# Designing a minibinder for a thioesterase domain-containing protein

The target is a thioesterase domain-containing protein from Actinomycetota.

Target sequence: MGEEPPRYELSLAGVDAMLEAEFPGTGNSCTELGPTHAVARRPVDAGAIRPGGFVSGPTQFGLADAALWYLAFGAIGRIEPMALTSELSIRFLRPAQGSMLWARATLESAGSRSIVGSVKVWCDDREDKPSAVAQGTYVLPRAG

Starting binder: GNTYEIELEIEYDKEEGTVTITLTVTVTDEDGEESVPTWTVTFPYDDDYTEEIIKEDVLYLLKLAANFIKRQ

Structure prediction before any mutation:
Amino acid sequence: MGEEPPRYELSLAGVDAMLEAEFPGTGNSCTELGPTHAVARRPVDAGAIRPGGFVSGPTQFGLADAALWYLAFGAIGRIEPMALTSELSIRFLRPAQGSMLWARATLESAGSRSIVGSVKVWCDDREDKPSAVAQGTYVLPRAG
Amino acid sequence: GNTYEIELEIEYDKEEGTVTITLTVTVTDEDGEESVPTWTVTFPYDDDYTEEIIKEDVLYLLKLAANFIKRQ
Repeated sequence: MGEEPPRYELSLAGVDAMLEAEFPGTGNSCTELGPTHAVARRPVDAGAIRPGGFVSGPTQFGLADAALWYLAFGAIGRIEPMALTSELSIRFLRPAQGSMLWARATLESAGSRSIVGSVKVWCDDREDKPSAVAQGTYVLPRAG
Repeated sequence: GNTYEIELEIEYDKEEGTVTITLTVTVTDEDGEESVPTWTVTFPYDDDYTEEIIKEDVLYLLKLAANFIKRQ
């Protein structure tokens, strides 16, 4: 392909560089990145907790969204910060409590301009007891 | 420029014991082409916390919609 050279390497370090340069203070990171999955995490700090001591819905939704975004990079083979959400839904299954929030996004479908993924959200080492599941579609920018 | 229509729906499923909040933004570009980004949150009903959760989630979804619109 004779397209513009990528600004960021398709790697965990490349995602870190992109986040630092374009989205400082985002608060999460990508810890696994592959063609059919991605994993994101963030620490649970006071801003992530709602009254009652549990991780807030917005914090979990935001991490699920980030995981899908990273999944889209892996699926298309490049870091594309301009990929946009077309649809994103989350279902909260049980209260979330812990020190680290995790989200694993898995590729369900890849079309010519769209990526569909599913997400499991959990705290600490309890991936078998997710606090939420999500599904979303990311749309790639048109050829330009 | 684009025109934007925002719709917020809250549905209470008594049989499943869940509340679902759906925010839809209908984007119509200058050529009349439409796209309909949609965000949905579903959570279990709770006598003590549901009102607060609805307020929190509605505010969050509206922030997402506002950010989306700004980036167009």

All structures and binding effects described here are computed, not measured.

## Round 1: Y49→K

The binder's helical Y49 only grazes target R50. Is the lysine variant predicted to bind worse? No, about equally. K49 makes no lasting contact, so the tyrosine probably contributes little. The starting design remains the current lead.

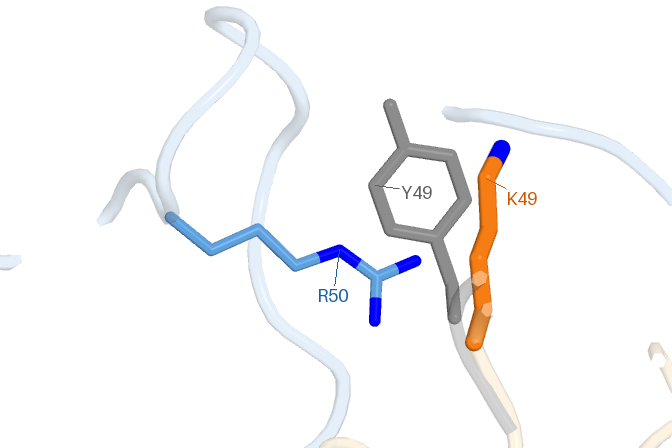
Y49→K beside target R50, with the old side chain gray, the new one orange and target residues blue. Each close-up shows one of several predicted models, with close polar atoms joined by dashes; the description keeps to bonds found in a majority of the models.

## Round 2: Y60→R

Binder Y60, in the helix, rests against target P58 and F61. Does arginine weaken the modelled interaction? Yes, greatly, and no reliable bound arrangement emerges. A flexible, charged chain is presumably a poor replacement for an aromatic ring on this nonpolar patch.

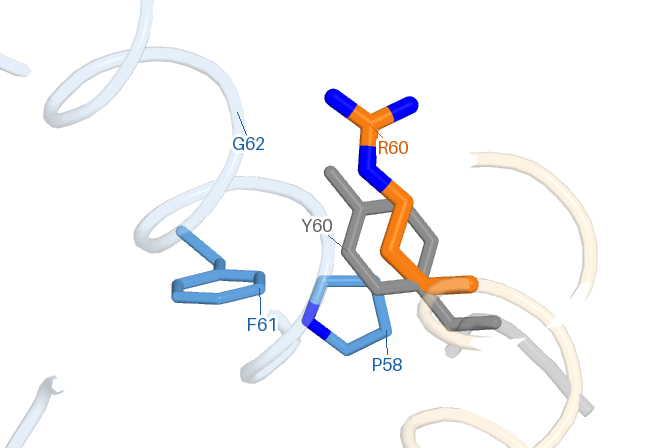
Y60→R with target P58, F61 and G62.

## Round 3: P37→A

P37, in the binder's third strand, brushes target T85 and S86. Does the alanine variant gain or lose predicted affinity? It gains, becoming the current lead. A37 touches the same residues just as lightly, and binder W39 loses contact with target L88, so contacts do not explain the gain. Removing proline may let the strand pair more comfortably with the target's.

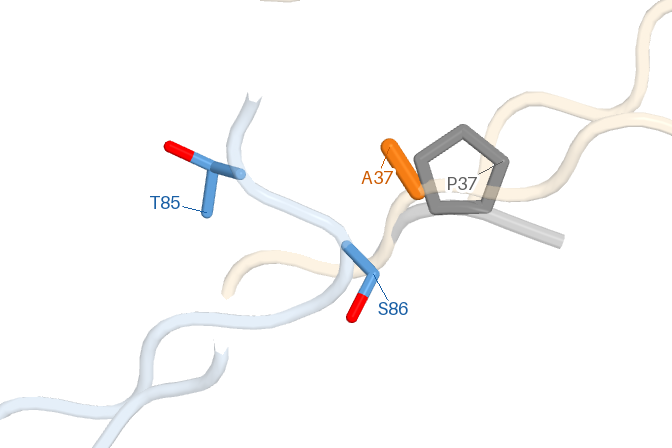
P37→A with target T85 and S86.

## Round 4: Y12→I + E51→P + R71→A

Binder Y12 and E51 make no stable target contact, while R71 hydrogen-bonds to the backbone of target P81 and leans on L84. Is this variant expected to bind less or more avidly than the current lead? Far less avidly. A71 keeps only the L84 contact, although binder A37 and W39 gain packing on the target strand. The lost hydrogen bond could matter, as could a proline disturbing the helix.

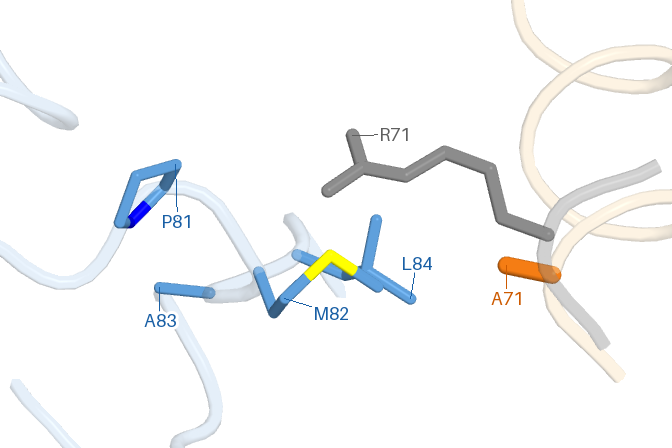
R71→A with target P81, M82, A83 and L84.

## Round 5: T38→H + I53→E + D57→V

Binder T38 forms backbone hydrogen bonds with target S86 and L88. In the helix, I53 lies against target R50 and D57 skims P58. Will modelled binding be worse? Yes, much worse.

Yet H38 keeps the backbone bonds and reaches target E87, while E53 forms a salt bridge with R50 and a hydrogen bond to G57's backbone. V57 loses touch. The contacts do not explain the drop, a reminder that added interactions need not improve a design.

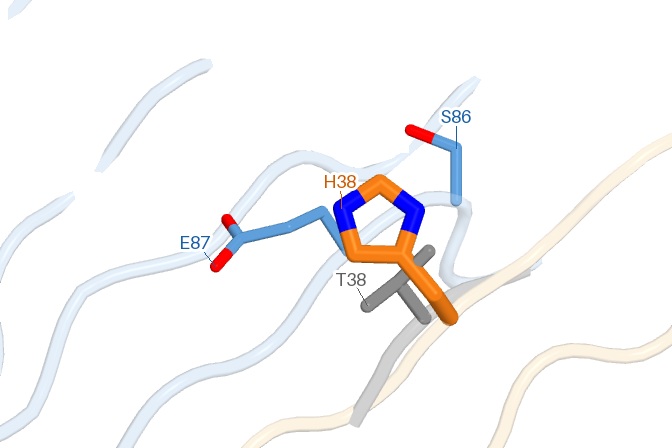
T38→H with target S86 and E87.

## Round 6: V41→L + E56→Q + L61→R

The binder's strand residue V41 nestles against target F61, I90 and F92. Its helical E56 and L61 meet target P58 and F61, respectively. Do these substitutions weaken the predicted interaction? Yes, severely, leaving no dependable placement for the binder. Burying arginine beside target F61 is a plausible cause, though leucine might also crowd position 41.

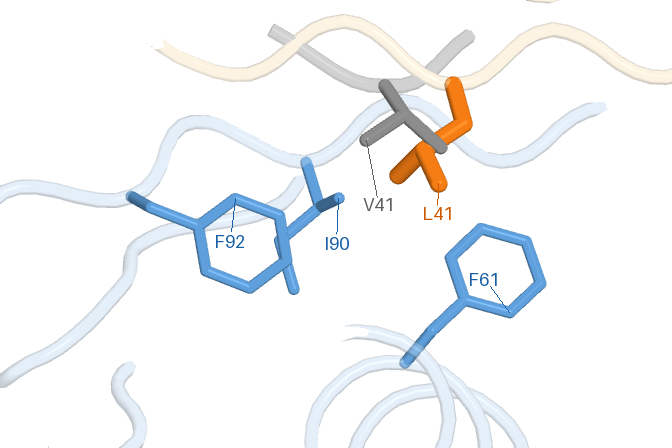
V41→L with target F61, I90 and F92.

## Round 7: V25→A + Y49→E + E52→K + D57→L

Binder V25 and E52 have no steady partner on the target; Y49 grazes target R50, and D57 grazes P58. Is computed affinity gained or lost? Neither; it is about unchanged, and the current lead stays.

E49 forms a salt bridge with R50, K52 brushes that arginine, and L57 packs against target G57 and P58. Any benefit may be offset by lysine's nearby positive charge, or by the smaller A25 loosening the binder's fold.

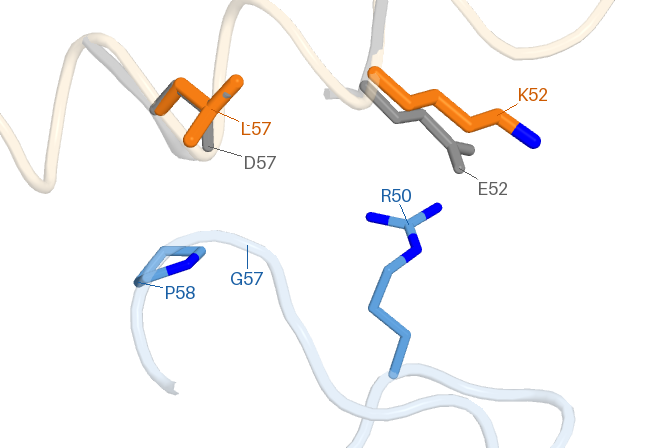
D57→L and E52→K with target R50, G57 and P58.

## Round 8: Y12→I + Y49→E + D57→M + Q72→N

Binder Y12 has no regular target contact, while Y49, D57 and the terminal Q72 lightly touch target R50, P58 and L84, respectively. Should we expect less or more avid binding? More avid, and all four substitutions enter the current lead.

E49 pairs with R50 and M57 lies across target G57 and P58; I12 and N72 change little. Complementary charge and nonpolar packing could both help, but round 7 had similar contacts without a gain, so no single substitution earns the credit.

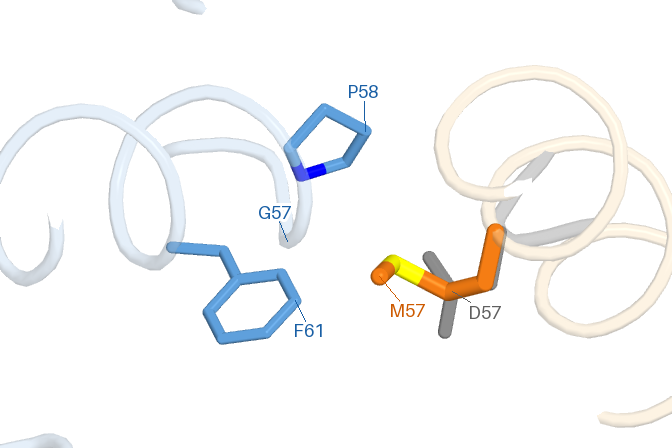
D57→M with target G57, P58 and F61.

## Round 9: V36→I + T38→S + F43→L + E49→R

Along the binder's strand, V36 brushes target S86, T38 bonds to the target backbone, and F43 meets target F92. Helical E49 pairs with target R50. Is this variant predicted to bind worse? Yes, worse.

The strand contacts persist, but R49 loses the salt bridge, and binder Y60 loses a hydrogen bond to the backbone of target G62. Reversing the charge may be costly, and serine and leucine favor strands less than the residues they replace.

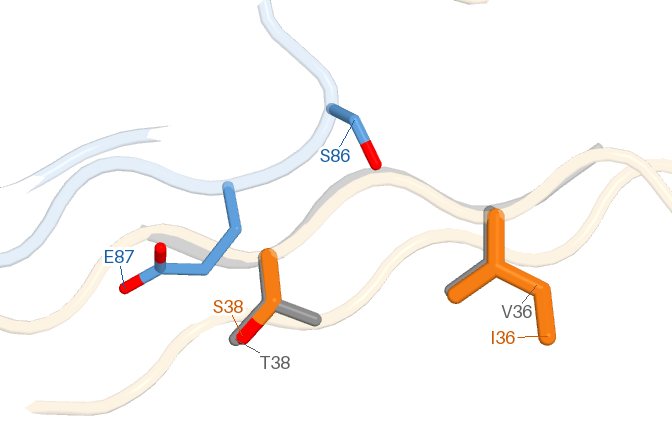
T38→S and V36→I with target S86 and E87.

## Round 10: V41→T + T42→S + E49→Y + E56→T

Binder V41 sits among target F61, I90 and F92, while T42 makes backbone bonds to I90 and F92 and rests on R91. E49 and E56 engage target R50 and P58, respectively. Does the computed interaction weaken? Yes, sharply.

T41 only skims I90 and F92, S42 keeps its backbone bonds but leaves R91, and T56 stays on P58. The salt bridge and binder Y60's hydrogen bond disappear. Threonine resembles valine in shape, but its hydroxyl probably suits this hydrophobic spot poorly.

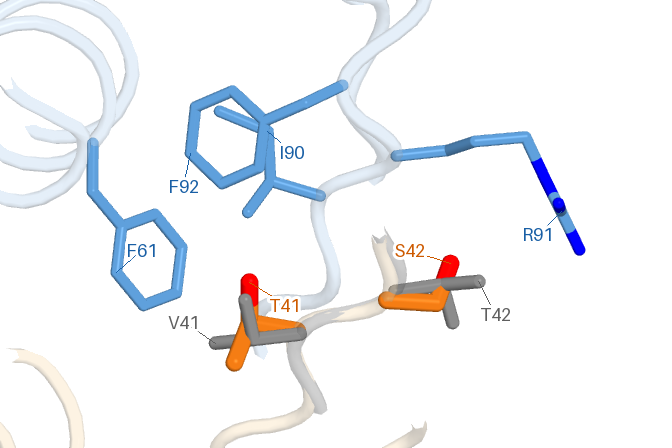
T42→S and V41→T with target F61, I90, R91 and F92.

## Round 11: T38→G + E49→D + I53→V

Binder T38 pairs with the backbone of target S86 and L88, E49 bridges to target R50, and I53 now only grazes R50. Does predicted affinity rise or fall? It falls. All these contacts survive, so the cause is unclear; glycine may make the pairing strand too flexible.

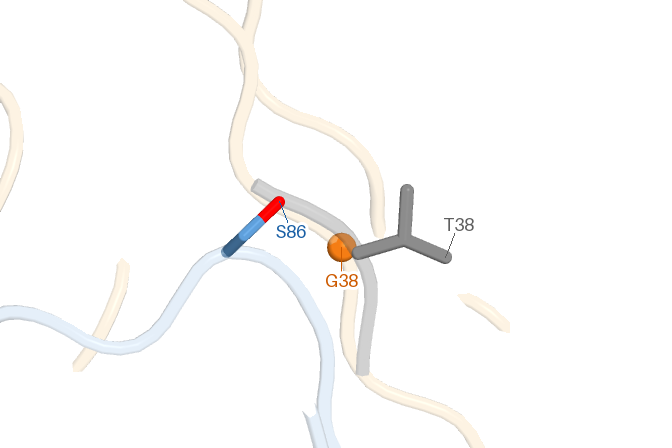
T38→G with target S86.

## Round 12: T40→R + V41→K + E49→F + I53→S

Binder T40 bonds to the backbone of target L88 and I90 and touches S89. V41 occupies the hydrophobic patch, while E49 and I53 lie by target R50. Is modelled binding less or more avid? Far less avid, with no trustworthy bound structure. Lysine among nonpolar side chains is a likely culprit, though the other substitutions may contribute.

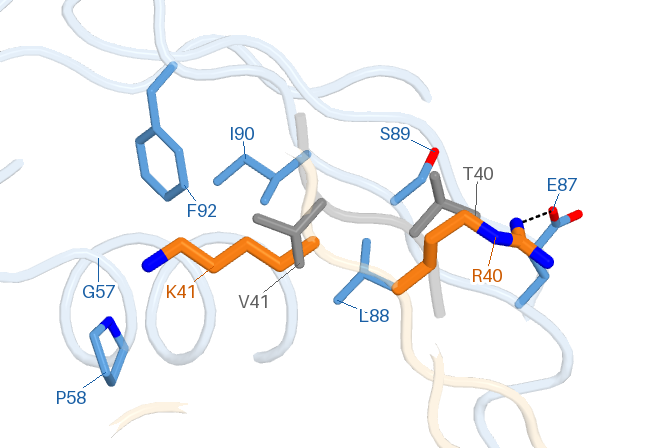
V41→K and T40→R with target G57, P58, E87, L88, S89, I90 and F92.

## Round 13: F43→N + E56→Q + L64→I + R71→Q

Binder F43 contacts target F92, E56 contacts P58, L64 now just skims F61, and R71 rests on M82 and L84. Is binding expected to suffer? Yes, heavily.

N43 and Q56 keep their partners, but I64 loses touch and Q71 only brushes L84. Asparagine probably covers F92 less well than phenylalanine does, and glutamine removes a negative charge near target R50.

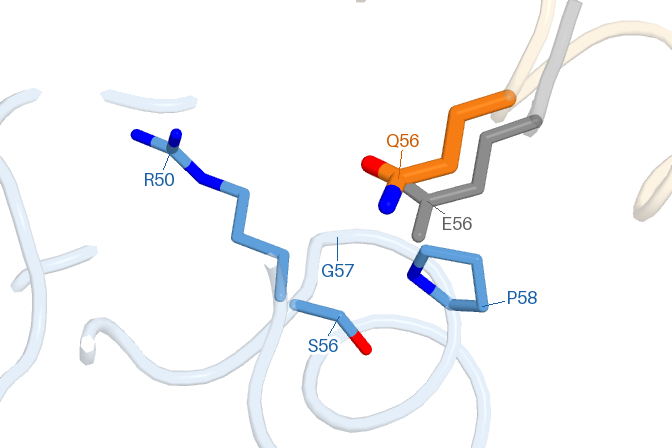
E56→Q with target R50, S56, G57 and P58.

## Round 14: R71→A

Near the end of the binder's helix, R71 lies against target M82 and L84. Does alanine weaken the predicted interaction? No, it is essentially unaffected, and the current lead keeps arginine.

A71 still meets L84, and binder L64 settles onto target F61. The long side chain seems dispensable here. That points toward E51→P as the problem in round 4, although R71 made a hydrogen bond in that earlier design.

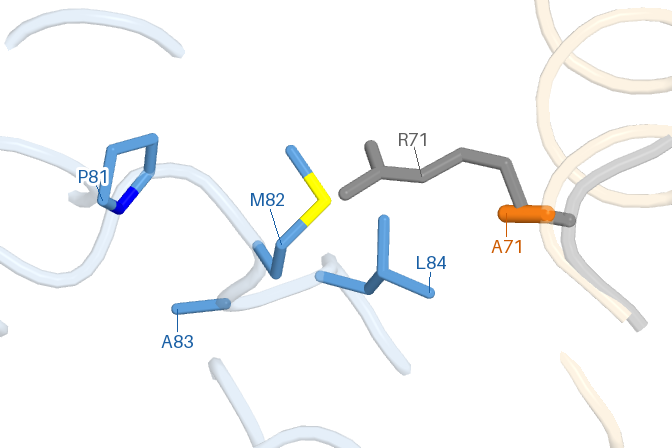
R71→A with target P81, M82, A83 and L84.

## Round 15: E56→W

The binder's helical E56 presses against target P58. Does tryptophan gain or lose computed affinity? It loses a great deal. W56 finds no stable contact. The bulky ring probably fits poorly, and it cannot complement nearby target R50 as an acidic side chain can.

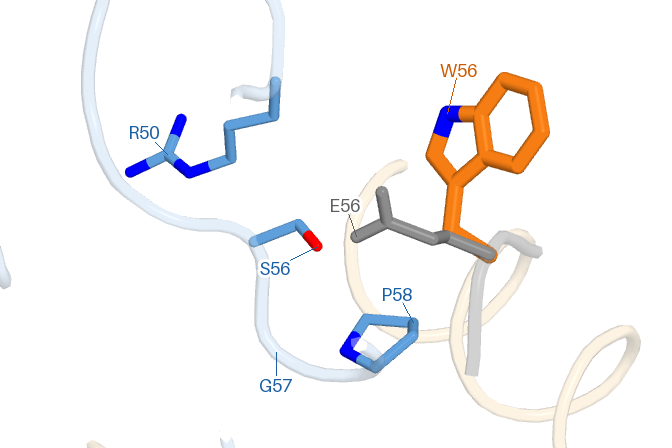
E56→W with target R50, S56, G57 and P58.

## Round 16: A37→L + W39→I + E52→A

Binder A37 brushes target T85 and S86, W39 packs against target F61, and E52 has no lasting contact. Is the variant predicted to bind less or more avidly? More avidly, and it becomes the current lead.

L37 packs against T85, I39 reaches both F61 and L88, and A52 grazes target R50. Binder L64 closes onto target F61 while V41 and L61 leave it, and Y60's hydrogen bond is lost. The aliphatic pair may fit the target strand better, though no substitution here is tested alone.

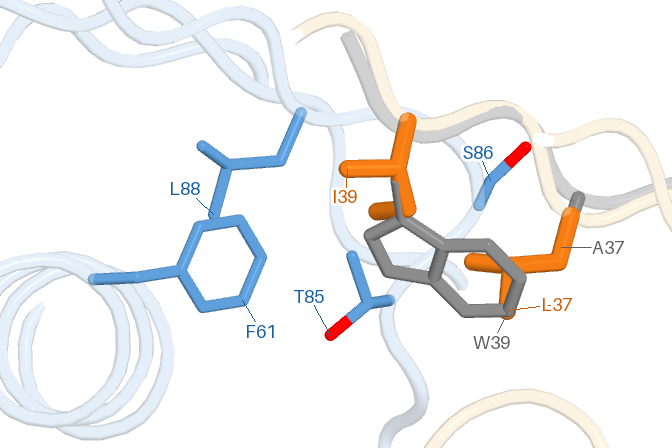
W39→I and A37→L with target F61, T85, S86 and L88.

## Round 17: E34→L + V36→A + F43→I + F68→M

Binder E34 and F68 lack steady target contacts, V36 skims target S86, and F43 rests on target F92. Will modelled binding be worse? Yes, far worse.

I43 only grazes F92, while the other new side chains change little. Binder I39 and R71 leave target L88 and L84, and the helix picks up contacts with target F54, S56 and F92. Losing the ring at position 43 may shift the whole interface.

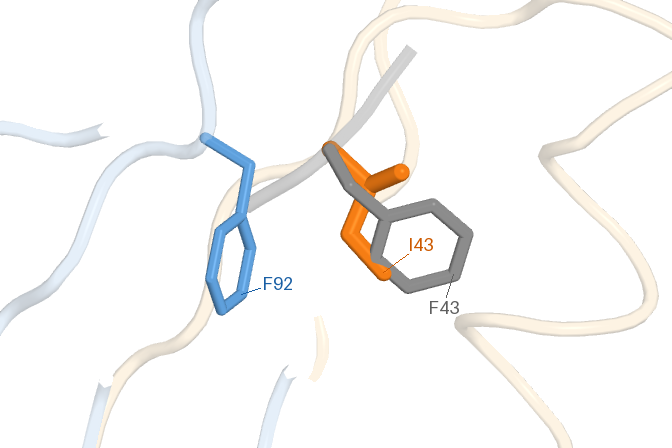
F43→I with target F92.

## What this target wants

The best design comes from round 16 and is predicted to bind far better than the start, with a confidently modelled interface. It carries Y12→I + P37→L + W39→I + Y49→E + E52→A + D57→M + Q72→N.

Final binder: GNTYEIELEIEIDKEEGTVTITLTVTVTDEDGEESVLTITVTFPYDDDETEAIIKEMVLYLLKLAANFIKRN

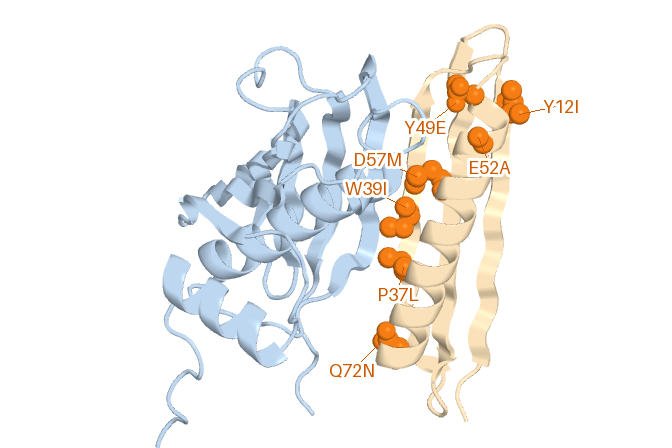
The final complex, with the target pale blue, the binder pale orange and side chains that differ from the start as orange spheres.

The predictions favor a binder strand whose T38, T40 and T42 pair with the target backbone from S86 to F92. Hydrophobic side chains alternate with them: L37 on target T85, I39 on F61 and L88, V41 on I90 and F92, and the aromatic F43 on F92.

In the binder's helix, they favor nonpolar cover for target G57, P58 and F61, supplied by M57, Y60 and L64. Acidic residues answer the target's arginines, with binder E49 and E56 pairing with R50 and E33 with R142. Position 71 tolerates either arginine or alanine against target L84.

The clearest things to avoid, each tested alone, are proline at binder position 37, tryptophan at 56 and arginine at 60. Combined substitutions also argue, less firmly, against polar residues at 41, charge at 61, proline within the helix, and replacing T38 or F43.